# Designing a minibinder against an Mth938-like protein

The target is a bacterial Mth938-like domain-containing protein.

Target sequence: MKIENYSFGRITIDGKTYISDVIIYPGKVDASWWRKEGHNLQVVDLTDVIKAKPDMLIIGTGSPGLMKVPKETKSHLESQGIEVQVAITAKAVEMFNKIQSEIHQSGKDKRVIAAFHLTC

Starting binder: SLEDPKVRAFARMVEYIIENGIPGLEELFALVFAMAEETLTDKQWDRFVKRVDIFERSWRRRQ

A model of the two together, with the target as the first chain:
Amino acid sequence: MKIENYSFGRITIDGKTYISDVIIYPGKVDASWWRKEGHNLQVVDLTDVIKAKPDMLIIGTGSPGLMKVPKETKSHLESQGIEVQVAITAKAVEMFNKIQSEIHQSGKDKRVIAAFHLTC
Amino acid sequence: SLEDPKVRAFARMVEYIIENGIPGLEELFALVFAMAEETLTDKQWDRFVKRVDIFERSWRRRQ
């Protein structure tokens, strides 16, 4: 999976452009990701991510970083063995591509999921 | 007034940037949100964020 472009409200992944918030799983994109409170990320918003048991979750908090990731949410993810990286979405996209490239070059079996808020 | 004037002012700036697709959008957002965070109380900030969320949902539907 490679992210080709990100701009406000728009992301292109493997040649397909999405205009909704996304969760990027190994081999698929969930373009219907919705949160109970749009700018406050709760554990309930990440149930499918937790069930997938990734090694790492990269969280993009929006273009200006308006989406909050509460300490409780981060702690819960970490308690499940998930490494959490949080950044504004432009930086989170860069992190995702870098990590995916490193995994590809190393051949390591590391499962990375990304959850990106695309607007404010 | 039904809404704090500072909340209204910052929200209108954000709404204008989104609606008009201004070049340098990310830099303008960083400035507006930084000023809003410095200026608004925690309660005003929460109302500002909620107004932005409502506007974004409407804007997305119109795309």

All structures and outcomes here are computed predictions that have not been checked by experiment.

## 1. Pro5→Glu + Arg12→Met + Leu25→Met

With these mutations, would the starting binder hold the target more firmly?

Prediction: Yes, more firmly. This mutant becomes the current lead.

On binder helix 2, Met25 rests against target Phe8, as leucine does, and its flexible chain may fit the ring better. Positions 5 and 12, on helix 1, make no lasting target contact before or after. Since the mutations arrive together, none can claim the credit.

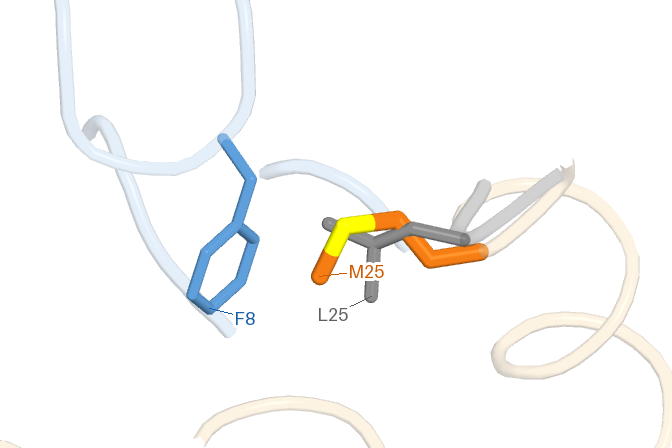
Leu25→Met beside target Phe8, with the old side chain gray, the new one orange and the target residue blue. These views use one predicted model apiece and draw its polar contacts as dashes; the text follows the consensus of the predictions, so the two can differ.

## 2. Met25→Trp

Carrying Met25→Trp, how would the binder compare with the current lead?

Prediction: Likely worse, so Met25 stays.

Tryptophan keeps the contact with target Phe8 and also reaches target Ser7 and Ser63. Touching more of the target need not mean fitting it better: the rigid double ring may be too bulky here.

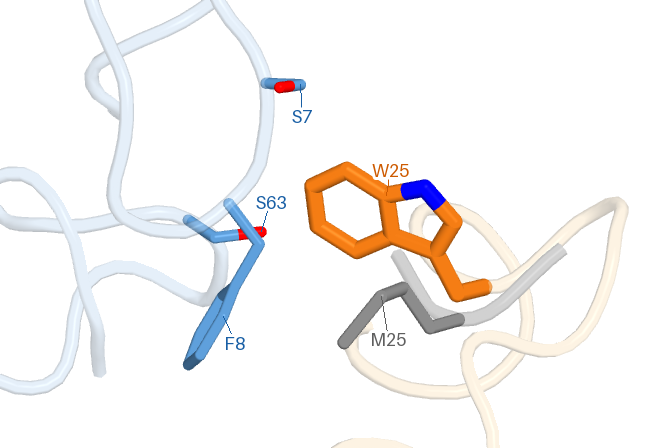
Met25→Trp with target Ser7, Phe8 and Ser63.

## 3. Val14→Ala

How would Val14→Ala change engagement with the target?

Prediction: It weakens engagement sharply and is dropped.

Val14, on helix 1, only grazes target Cys120, yet the alanine mutant has no reliable bound position. So small a contact hardly explains the loss. Valine may instead support the packing of the binder's own helices.

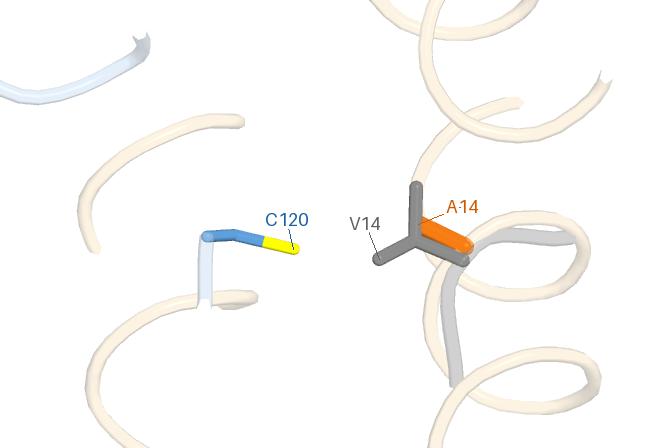
Val14→Ala near target Cys120, with the mutant overlaid on the earlier design's pose.

## 4. Ile18→Val

Is complex formation favored or disfavored by Ile18→Val?

Prediction: Neither, and the current lead keeps Ile18.

Both side chains reach from helix 1 to target Phe8, and in the mutant, binder Phe29 also meets target Ser63. A branched hydrophobic residue one carbon smaller appears sufficient.

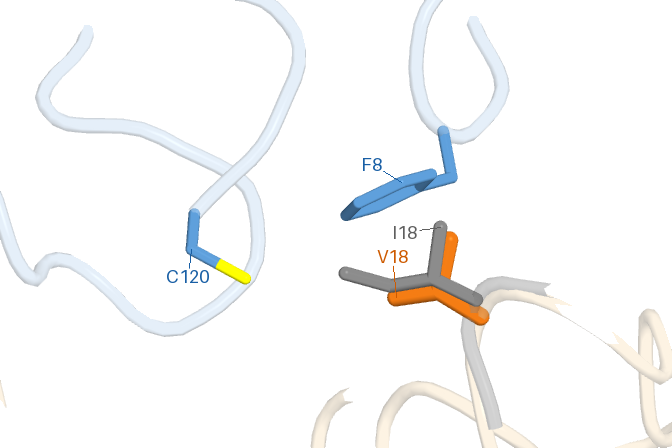
Ile18→Val with target Phe8 and Cys120.

## 5. Arg60→Gln

Would Arg60→Gln give the binder a firmer hold?

Prediction: Yes, and Gln60 joins the current lead.

Arg60, on helix 3, only brushes target Ile19, Ser20 and Asp21. Glutamine hydrogen-bonds to the backbone of target Ile19 and lies against target Thr119. Binder Arg57 also gains a hydrogen bond to the backbone of target Arg35. A shorter, neutral side chain may settle more easily against these loops.

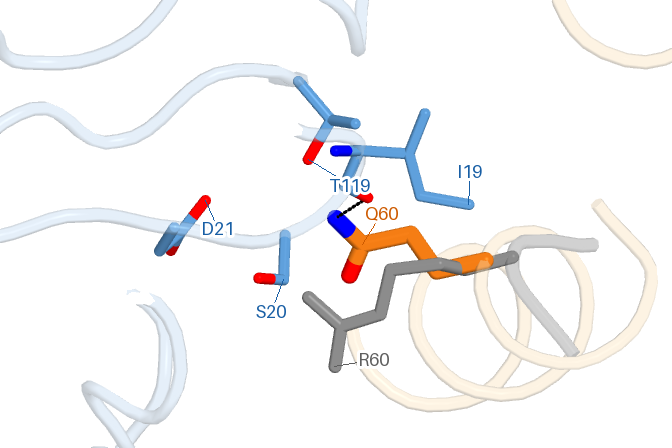
Arg60→Gln with target Ile19, Ser20, Asp21 and Thr119.

## 6. Phe33→Leu + Glu56→Asn + Gln63→Ile

How would a binder with these mutations fare against the current lead?

Prediction: Likely far worse, so none is kept.

The mutant cannot be placed on the target with confidence. In the current lead, Phe33 on helix 2 covers target Pro64, Leu66 and Cys120, while Glu56 on helix 3 hydrogen-bonds to target Thr119 and the Cys120 backbone. The binder's terminal Gln63 merely skims target Arg10 and Ile19. Shrinking residues 33 and 56 is the likelier cause, though the effects cannot be separated.

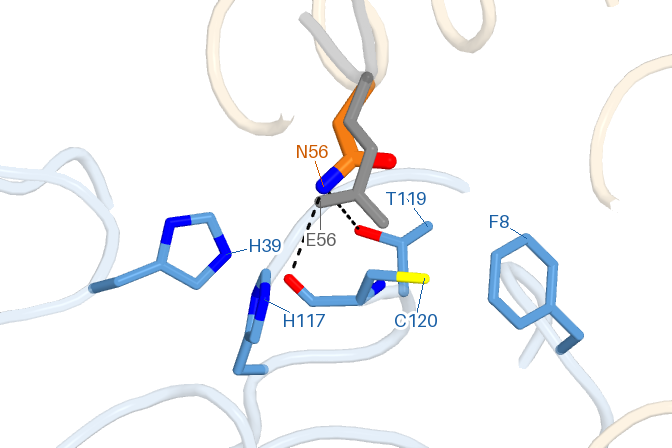
Glu56→Asn with target Phe8, His39, His117, Thr119 and Cys120.

## 7. Met12→Arg

What would restoring arginine with Met12→Arg do to engagement?

Prediction: It leaves engagement about the same, and Met12 stays.

Neither residue holds a contact with the target, although binder Arg57 now leans on target Trp34. This reversal suggests that the first mutant's gain comes from Glu5, Met25 or both.

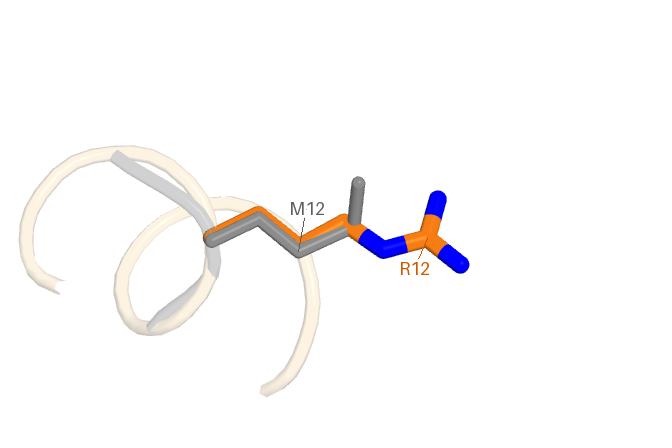
Met12→Arg, with no target residue near enough to draw.

## 8. Gly21→Arg

Does Gly21→Arg favor or disfavor the complex?

Prediction: It favors the complex, and Arg21 is carried forward.

Position 21 lies in a binder loop, where neither residue touches the target consistently, so the contacts do not explain the gain. One possibility is that replacing a very flexible glycine steadies the loop.

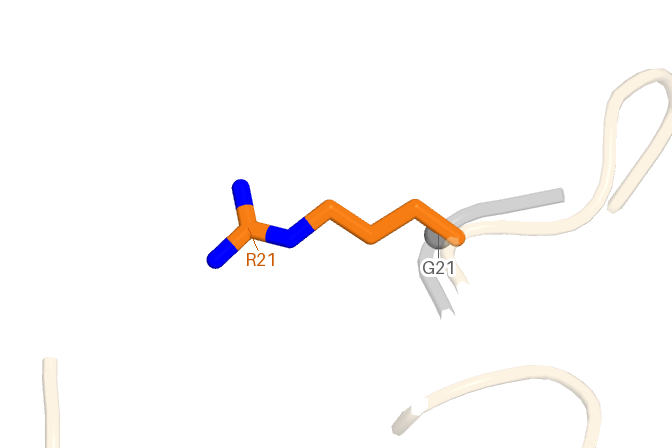
Gly21→Arg, with no target residue within drawing range.

## 9. Phe29→Arg + Phe33→Tyr + Glu56→Met

Would the binder grip more tightly with this combination?

Prediction: No, far less tightly. The current lead stands.

No dependable bound arrangement emerges. Phe29, on helix 2, normally sits against target Phe8, Pro64 and Cys120, and arginine would bring charge into that largely nonpolar patch. Tyrosine adds a hydroxyl at position 33, while methionine cannot reproduce the hydrogen bonds of Glu56. Any of these could contribute.

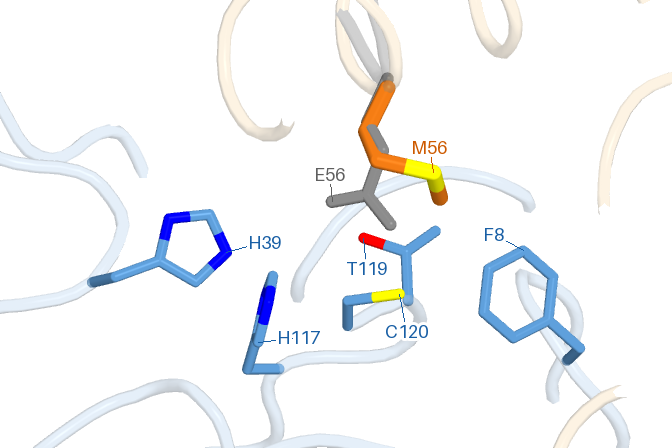
Glu56→Met overlaid on the earlier design's pose, with target Phe8, His39, His117, Thr119 and Cys120.

## 10. Phe33→Ala

How would Phe33→Ala alone measure up to the current lead?

Prediction: Likely far worse, so Phe33 remains.

Phenylalanine spans target Pro64, Leu66 and Cys120, whereas alanine scarcely reaches the first two and misses the third. Binder Val49 also loses touch with target Leu66. This mutant isolates position 33 and suggests that the patch needs a large hydrophobic side chain to cover it.

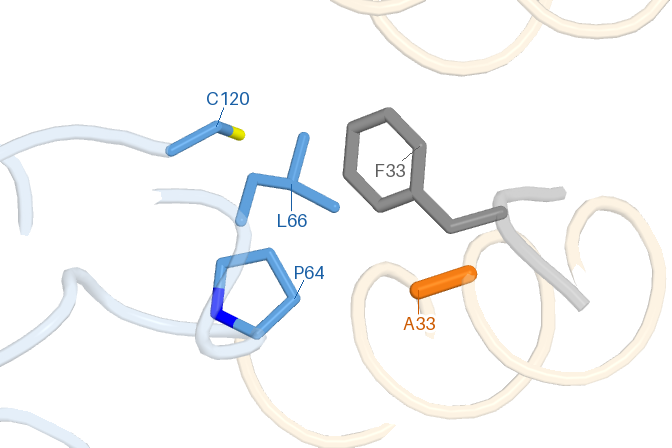
Phe33→Ala with target Pro64, Leu66 and Cys120.

## 11. Met12→Arg

With Arg21 now in the binder, how would Met12→Arg affect engagement?

Prediction: Engagement is essentially unchanged, and Met12 is retained.

Again, neither side chain makes a stable target contact. Position 12 seems to accept a charged or a nonpolar residue equally well.

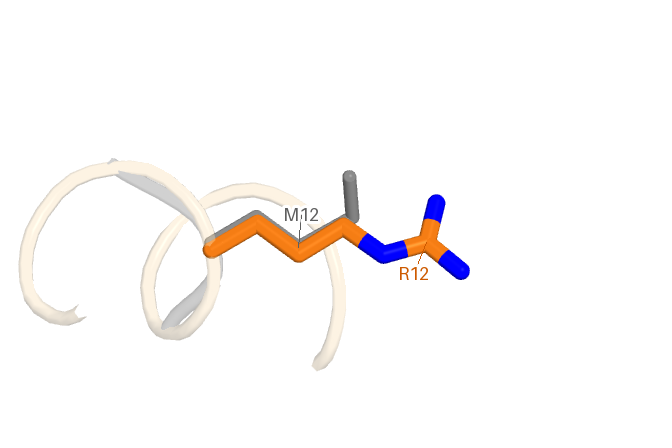
Met12→Arg, with no target residue close enough to show.

## 12. Asp53→Leu

Is complex formation helped or hindered by Asp53→Leu?

Prediction: Strongly hindered, so Asp53 stays.

Asp53, on helix 3, lies against target His39. Leucine keeps that contact and adds target Cys120, but binder Phe29 and Phe33 both lose Cys120, and binder Val49 loses His39. New contacts from binder Arg21 to the target Phe8 backbone and from Phe29 to target Ser63 do not compensate. The bulkier leucine may push the aromatic residues out of place.

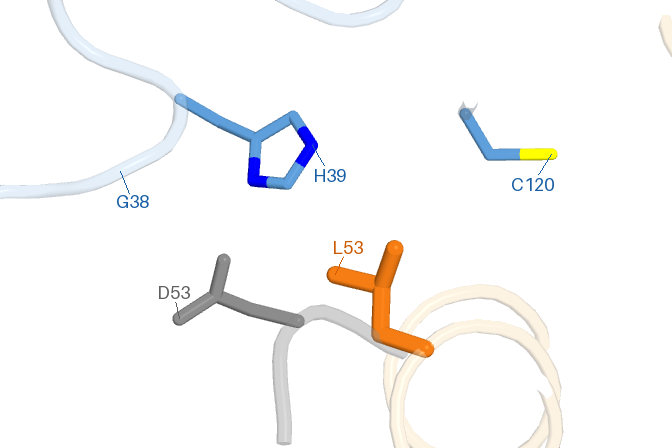
Asp53→Leu with target Gly38, His39 and Cys120.

## 13. Gln60→Ile

Would the binder hold on more firmly with Gln60→Ile?

Prediction: No, about as firmly as before. Gln60 is kept.

Isoleucine gives up the hydrogen bond to target Ile19 and only lightly touches that residue and target Thr119. The bond therefore looks dispensable, and the earlier gain here may owe more to removing arginine.

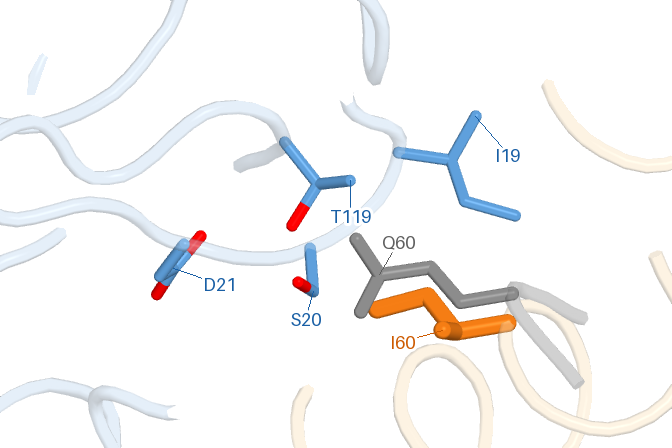
Gln60→Ile with target Ile19, Ser20, Asp21 and Thr119.

## 14. Gln63→Ser

Were the binder to carry Gln63→Ser, how would it fare?

Prediction: Likely worse than the current lead, which keeps Gln63.

At the binder's tail, glutamine and serine alike make only glancing contact with target Ile19. The contacts offer no explanation for the decline.

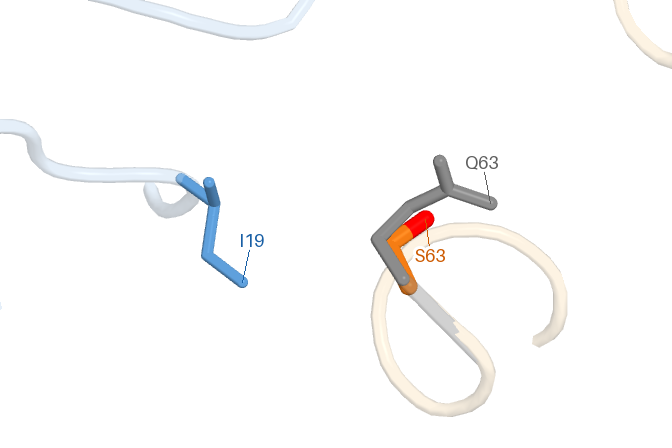
Binder Gln63→Ser beside target Ile19.

## 15. Met25→Glu

How would Met25→Glu alter engagement?

Prediction: It weakens engagement and is set aside.

Glutamate still meets target Phe8, but places a negative charge where methionine offers a nonpolar surface. Partly shielding that charge from water is probably costly.

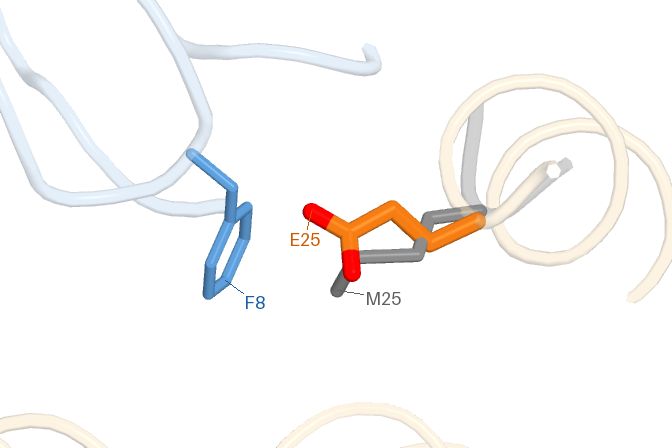
Met25→Glu beside target Phe8.

## 16. Phe29→Met + Asp53→Asn + Glu56→Val

Is the complex favored or disfavored by these mutations together?

Prediction: Heavily disfavored, and none is adopted.

Met29 keeps target Phe8 but loses Pro64 and Cys120. Val56 touches target Thr119 without either of glutamate's hydrogen bonds, while Asn53 gains one to target His39. Among other shifts, binder Glu26 bonds to the target Phe8 backbone and binder Arg57 releases target Arg35. The lost packing and hydrogen bonds plausibly outweigh the gains, but no single mutation can be blamed.

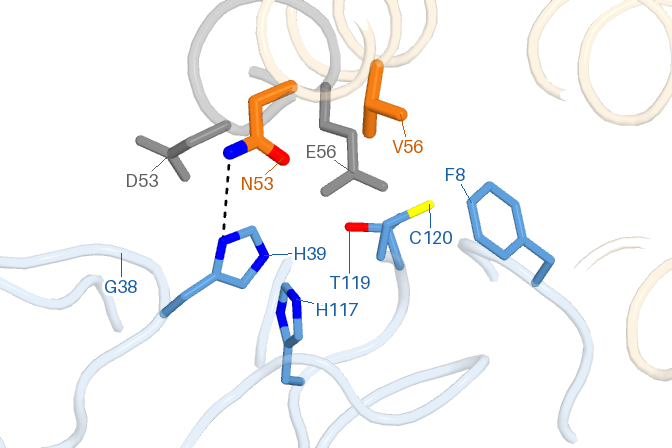
Glu56→Val and Asp53→Asn with target Phe8, Gly38, His39, His117, Thr119 and Cys120.

## What this target wants

The best design is mutant 8, predicted to be far better than the start. It carries Pro5→Glu + Arg12→Met + Gly21→Arg + Leu25→Met + Arg60→Gln.

Final binder: SLEDEKVRAFAMMVEYIIENRIPGMEELFALVFAMAEETLTDKQWDRFVKRVDIFERSWQRRQ

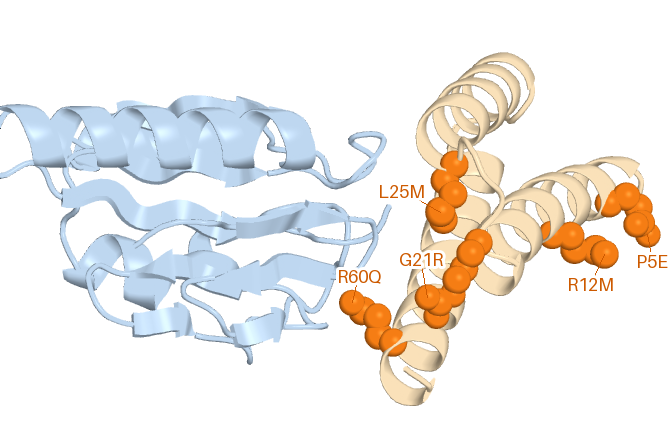
The final complex, with the target pale blue, the binder pale orange and side chains that differ from the start as orange spheres.

The predictions favor a hydrophobic face laid across the target's loops. Binder Ile18, Met25, Phe29 and Trp59 gather around target Phe8. Binder Phe29 and Phe33 cover target Pro64 and Cys120, while Phe33, Trp45 and Val49 meet target Leu66. The case for a large side chain is clearest at position 33, since Phe29 changes only in combinations. Position 25 suits a medium-sized nonpolar residue, and position 18 accepts isoleucine or valine.

On helix 3, the predictions favor a small polar Asp53 beside target His39, and Glu56 hydrogen-bonded to target Thr119 and Cys120, although Glu56 is never varied alone. Position 60 does better with glutamine or isoleucine than with arginine. Binder Val14, Arg21 and Gln63 are also preferred despite little or no target contact.

The changes to avoid, by these predictions, are alanine at 14 or 33, tryptophan or glutamate at 25, leucine at 53 and serine at 63. Extra contacts appear to be a poor trade when they disturb the aromatic packing around target Cys120.